Target, DinB-like domain-containing protein: MQNTILKFEKLLNENVNYIPTLNNEVLEAKIPEKWSKKEILGHLIDSAIHNLVRFTEINYLEKPYQHRSYSQMDLVSLNQYQTMDINELTTLWFSVNKQIVRIMKSVDERALDYKIILSNQSIIDLRFLMTDYVEHLEHHINQIKS

Starting antibody Fv, numbered sequentially along each chain: VH: QVQLQESGPGLVKPSETLSLTCTVSGGSVLDDDDALGWIRQPPGKGLEWIGSIYDADETHYNPSLKSRVTISVDTSKNQFSLKMNSMTAADTAVYYCARHPGFFFSIDDYPGNEFNYYWGQGTLVTVSS VL: QSALTQPPSVSGAPGQRVAISCTGSSANKSVFTGVHWYQQLPRTAPKLLIYGTNERPSGVPDRFSGSQSGTSASLVITGLQPEDEADYFCQSVGLRPKIIVFGTGTKVTVL

Every structure and every verdict on binding here came from computation, not experiment.

## Mutant 1

Light-chain Lys29→Asn/Thr33→Phe/Leu95→Phe was made on the starting design, the first template. In CDR-L1, Lys29 had no stable contact and Thr33 grazed target Asn120, while Leu95 in CDR-L3 rested on target Phe128.

The mutant finished about level in the prediction and was not kept. Phe33 reached target Leu118, Ile124 and Phe128, Phe95 stayed on Phe128, and Asn29 remained unengaged. The added hydrophobic contact brought no net gain in this combination.

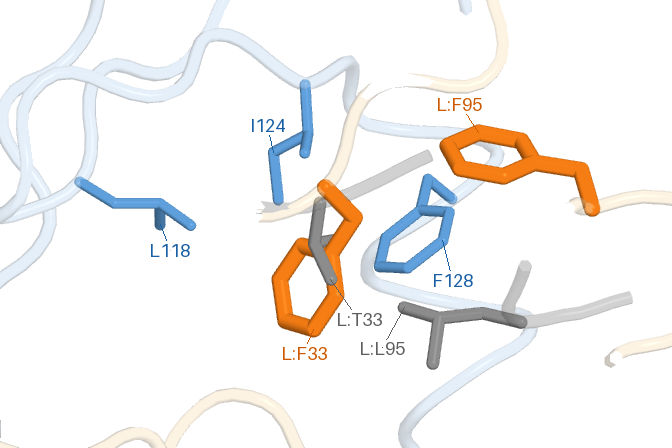
Light-chain Thr33→Phe/Leu95→Phe near target Leu118, Ile124 and Phe128, with old side chains gray, new ones orange and target residues blue. Each close-up shows one of several predicted models, with close polar atoms joined by dashes; the text counts only contacts that most of the models share.

## Mutant 2

Heavy-chain Asp108→Asn altered a CDR-H3 residue that formed a salt bridge with target Arg54, hydrogen-bonded to His67, lay against Tyr70 and bonded to Gln72 through backbone.

It underperformed in silico, with no reliable binding pose. Asparagine has nearly the shape of aspartate but no charge, so the pairing with Arg54 probably mattered.

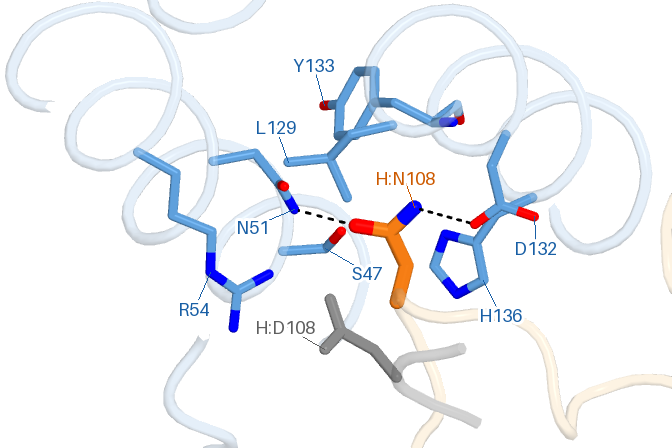
Heavy-chain Asp108→Asn with target Asn51, Arg54, Asp132 and His136.

## Mutant 3

Heavy-chain Asp31→Glu/Ile107→Met was combined with light-chain Leu95→Phe. Asp31 in CDR-H1 had paired with target Lys34, and Leu95 had touched Phe128. Ile107 in CDR-H3 had nestled against target His67, Leu118 and Leu129, with a backbone hydrogen bond to Asp132.

The prediction put this mutant behind and could not place it confidently. Flexible methionine may have fitted less well than branched isoleucine, but no mutation could be singled out.

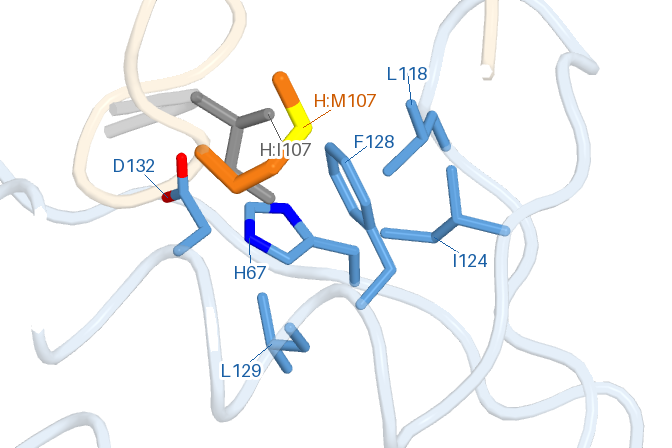
Heavy-chain Ile107→Met with target His67, Leu118, Leu129 and Asp132.

## Mutant 4

Heavy-chain Asp109→Glu lengthened a CDR-H3 side chain that hydrogen-bonded to target His43, Gln72, His136 and His140.

In silico, it roughly tied with the template, which stayed. Glu109 kept the bonds to His136 and His140 and leaned on His136, but lost His43 and Gln72. This polar site apparently accommodated either acid.

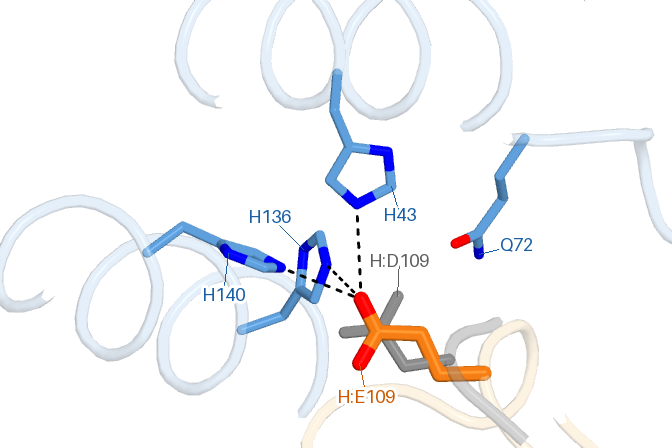
Heavy-chain Asp109→Glu with target His43, Gln72, His136 and His140.

## Mutant 5

Heavy-chain Phe105→Met accompanied light-chain Phe32→Pro/Leu95→Ala. Phe105 in CDR-H3 had lain against target His139, Phe32 in CDR-L1 had a backbone hydrogen bond to Ser122, and Leu95 had contacted Phe128.

The predicted standing hardly changed, so the template remained. The pose shifted: Met105 had no lasting contact, and Pro32 and Ala95 met target Phe128 while light-chain Val31 and Arg96 left it. Heavy-chain Asp108 gained hydrogen bonds to target Ser47 and Tyr70. Gains and losses seemed to cancel.

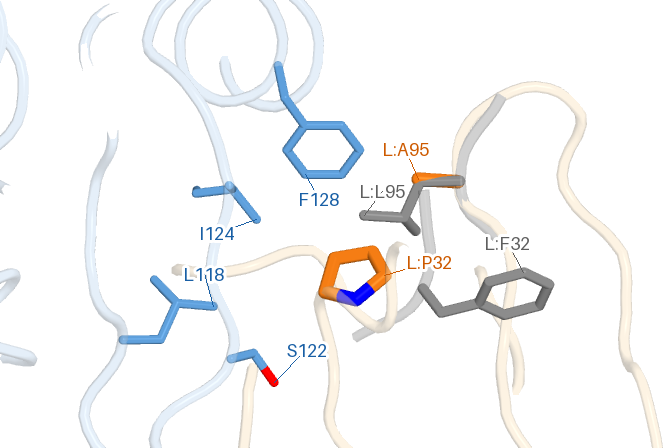
Light-chain Phe32→Pro/Leu95→Ala with target Leu118, Ser122, Ile124 and Phe128.

## Mutant 6

Heavy-chain Ile107→Ser/Asp109→Leu was joined by light-chain Leu95→Gly. Ile107 and Leu95 had covered the target's hydrophobic patch around Leu118 and Phe128, while Asp109 had bonded to its histidines and Gln72.

This combination came out behind in the prediction, without a dependable pose. Stripping nonpolar side chains from a greasy surface while putting leucine in a polar site was a plausible cause, although the effects were not separated.

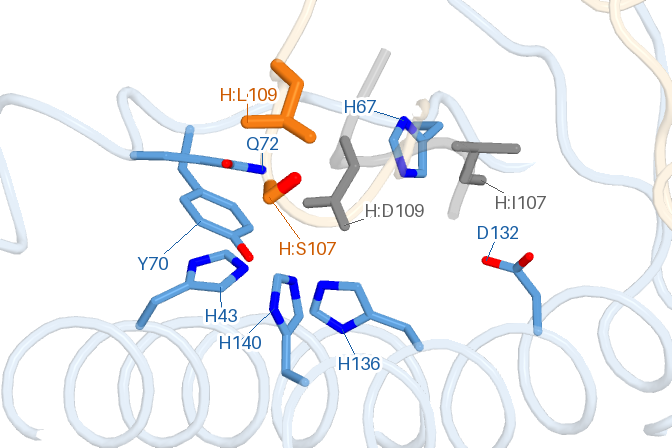
Heavy-chain Ile107→Ser/Asp109→Leu with target His43, His67, Gln72, Asp132, His136 and His140.

## Mutant 7

The mutations were heavy-chain Asp34→Tyr/Ile107→Val/Tyr110→Leu. Neither Asp34 in CDR-H1 nor Tyr110 in CDR-H3 had touched the target consistently, whereas Ile107 had sat against target His67, Leu118 and Leu129.

The mutant outperformed by a wide margin in silico and became the template. Val107 packed against target His67, Leu118, Phe128 and Asp132, keeping the backbone bond to Asp132. Leu110 also reached Leu118, while Tyr34 stayed unengaged. Light-chain Arg96 gained contact with target Asp132 and Glu135, and heavy-chain Asp108 lost its Gln72 bond. Compact aliphatic side chains may have seated CDR-H3 more snugly, but the credit belonged to the set.

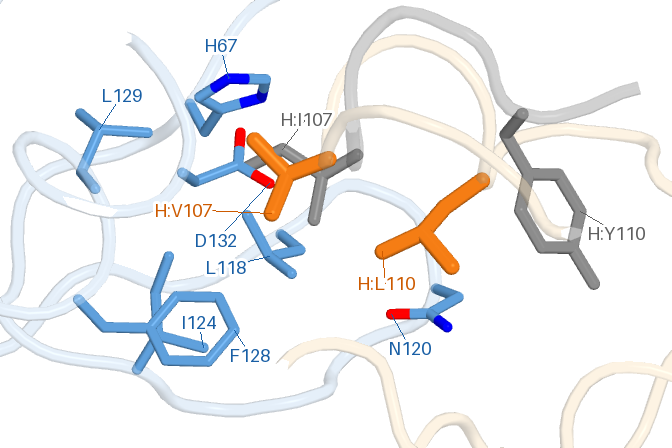
Heavy-chain Ile107→Val/Tyr110→Leu with target His67, Leu118, Phe128 and Asp132.

## Mutant 8

Light-chain Leu95→Phe was tested alone on the new template, where the leucine still rested on target Phe128.

It fell far behind in the prediction. Phe95 also touched Phe128, and light-chain Lys98 gained a salt bridge to target Glu135. However, heavy-chain Leu110 lost target Leu118, and heavy-chain Val107 and light-chain Arg96 lost their packing against Asp132. The larger ring probably disturbed this template's fit, although mutant 1 had carried it without net cost in a different setting.

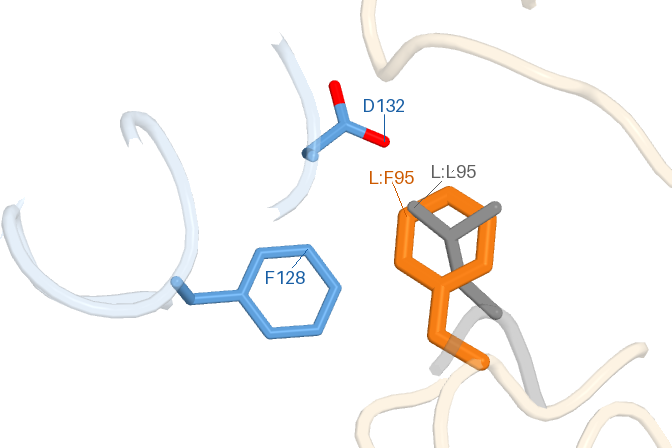
Light-chain Leu95→Phe with target Phe128 and Asp132.

## Mutant 9

Light-chain Phe32→Gly removed a side chain from a residue that now only brushed target Ser122.

The mutant underperformed the template in silico. Gly32 made a backbone hydrogen bond to target Asn120 and heavy-chain Asp108 gained one to His67, but heavy-chain Leu110 slipped off Leu118. Glycine may have loosened CDR-L1, a risk that the rigid proline in mutant 5 did not pose.

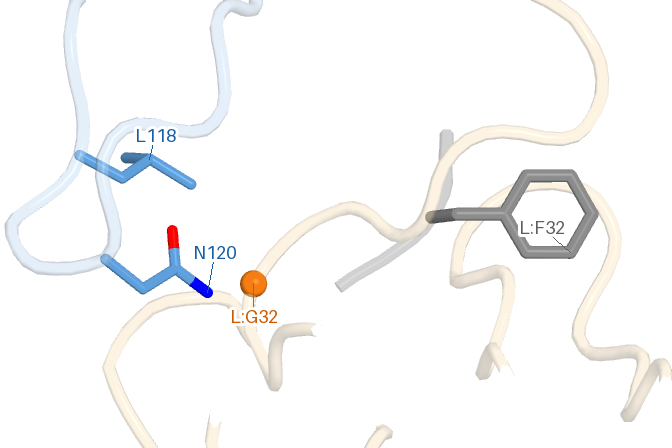
Light-chain Phe32→Gly with target Leu118 and Asn120.

## Mutant 10

Heavy-chain Ala56→Gly removed a methyl group from a CDR-H2 residue with no persistent target contact.

It came out ahead in the prediction and was carried forward as the template. Gly56 made no contact either. Light-chain Phe32 gained a backbone hydrogen bond to target Asn120, while light-chain Val31 and Leu95 eased off Ile124 and Phe128, respectively. These contacts did not clearly explain the gain; added backbone freedom was one possibility.

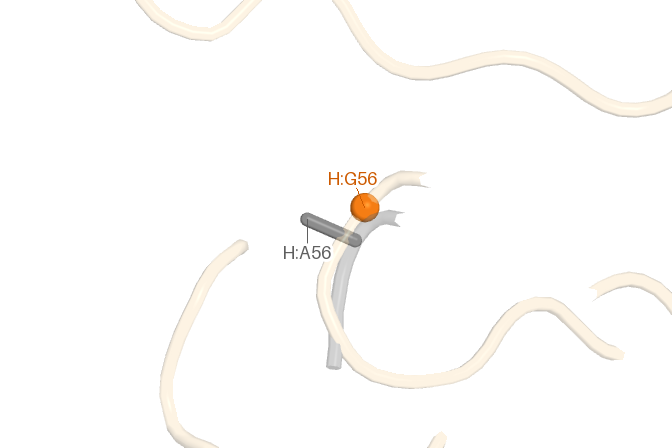
Heavy-chain Ala56→Gly, with no target residue close enough to be drawn.

## Mutant 11

Light-chain Leu95→Ile moved the branch point of a side chain that by now only skimmed target Asp132.

In silico, the isomer underperformed, even though Ile95 restored contact with target Phe128. Branching beside the backbone may have suited CDR-L3 poorly, but the contacts offered no explanation.

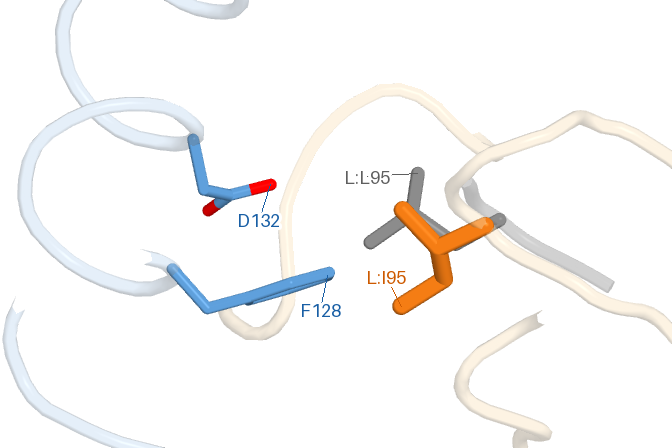
Light-chain Leu95→Ile with target Phe128 and Asp132.

## Mutant 12

Heavy-chain His60→Lys/Asp109→Asn came with light-chain Leu95→Phe. His60 in CDR-H2 had no regular contact, Asp109 hydrogen-bonded to target Gln72, and Leu95 lay at the edge of Asp132.

The prediction left this mutant far behind. Asn109 kept the Gln72 bond, Phe95 met target Phe128, and Lys60 remained unengaged. On the heavy chain, Phe104 replaced Tyr54 and Phe105 against target His139, and Asp31 lost its salt bridge to Lys34. Phe95 was a suspect, given mutant 8, but the lost charge at 109 might also have contributed.

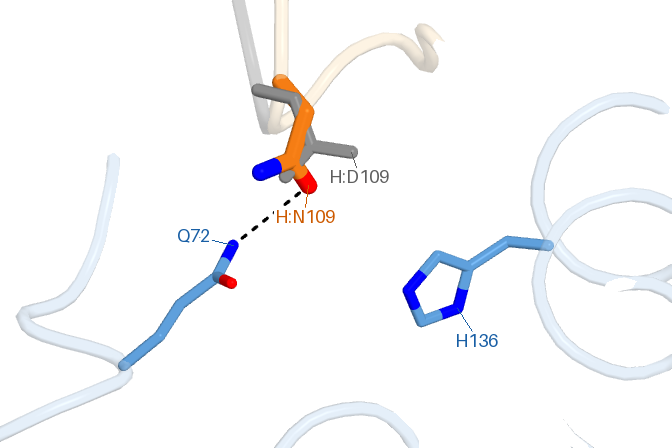
Heavy-chain Asp109→Asn with target Gln72 and His136.

## Mutant 13

Heavy-chain Asp109→Asn/Asn116→Phe was paired with light-chain Leu95→Phe. Asn116 in CDR-H3 had no stable contact, while Asp109 bonded to target Gln72 and Leu95 grazed Asp132.

It underperformed heavily in silico. Asn109 held Gln72, Phe95 touched Phe128, and Phe116 found no partner. Heavy-chain Phe104 again replaced Phe105 at target His139, while heavy-chain Val107 traded Leu118 for Ile124 and Asp108 left Tyr70. The similar rearrangement suggested that the mutations shared with mutant 12 had unsettled CDR-H3.

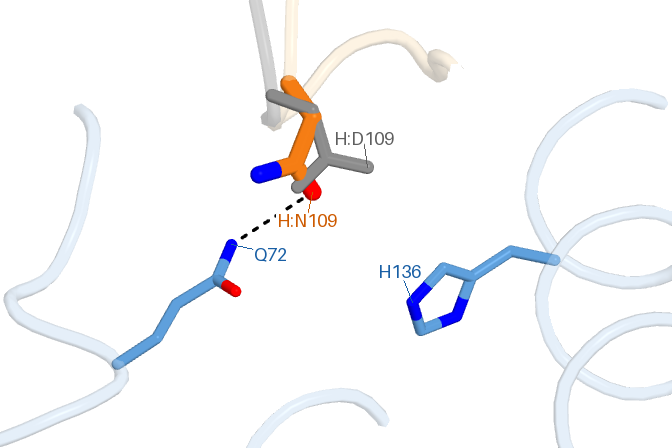
Heavy-chain Asp109→Asn beside target Gln72 and His136.

## Mutant 14

Light-chain Arg96→His changed a CDR-L3 residue that lay against target Phe128, Asp132 and Glu135 and formed salt bridges with both acids.

The mutant came out behind in the prediction. His96 kept the packing and hydrogen-bonded to Asp132, but the salt bridges disappeared, as did light-chain Phe32's bond to target Asn120. Shorter and mostly neutral, histidine was probably a poorer partner for this acidic surface.

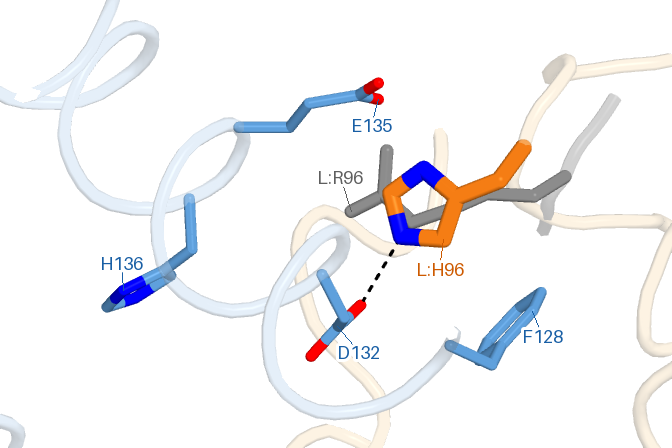
Light-chain Arg96→His with target Phe128, Asp132, Glu135 and His136.

## The final design

Mutant 10 was the best overall, carrying heavy-chain Asp34→Tyr/Ala56→Gly/Ile107→Val/Tyr110→Leu and an unchanged light chain. It far outperformed the starting design in silico, with a moderately confident predicted interface.

Final sequence: VH: QVQLQESGPGLVKPSETLSLTCTVSGGSVLDDDYALGWIRQPPGKGLEWIGSIYDGDETHYNPSLKSRVTISVDTSKNQFSLKMNSMTAADTAVYYCARHPGFFFSVDDLPGNEFNYYWGQGTLVTVSS VL: QSALTQPPSVSGAPGQRVAISCTGSSANKSVFTGVHWYQQLPRTAPKLLIYGTNERPSGVPDRFSGSQSGTSASLVITGLQPEDEADYFCQSVGLRPKIIVFGTGTKVTVL

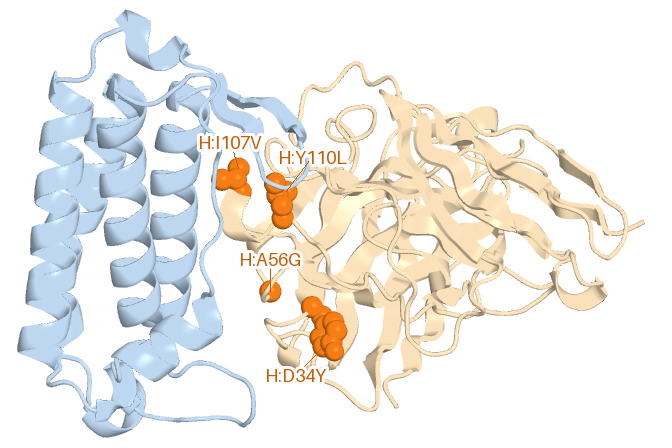
The final complex, with the target pale blue, the binder pale orange and side chains that differ from the start as orange spheres.

The predictions favored compact hydrophobic side chains at heavy-chain 107 and 110, covering target Leu118 and neighboring Phe128, with a backbone bond from 107 to Asp132. Around this patch they favored complementary charges: heavy-chain Asp108 facing target Arg54, and light-chain Arg96 facing Asp132 and Glu135. Heavy-chain 109 accepted either acid on the starting template.

At the rim, heavy-chain Asp31, Asp32 and Asp33 paired with target Lys34, and heavy-chain Tyr54 and Phe105 lay against His139, though none was tested alone. Away from the contacts, glycine was preferred to alanine at heavy-chain 56.

The predictions argued against removing the charge at heavy-chain 108 or light-chain 96 and, on the improved templates, against glycine at light-chain 32 or phenylalanine or isoleucine at light-chain 95. They favored preserving the fit of CDR-H3 over simply adding contact with target Phe128.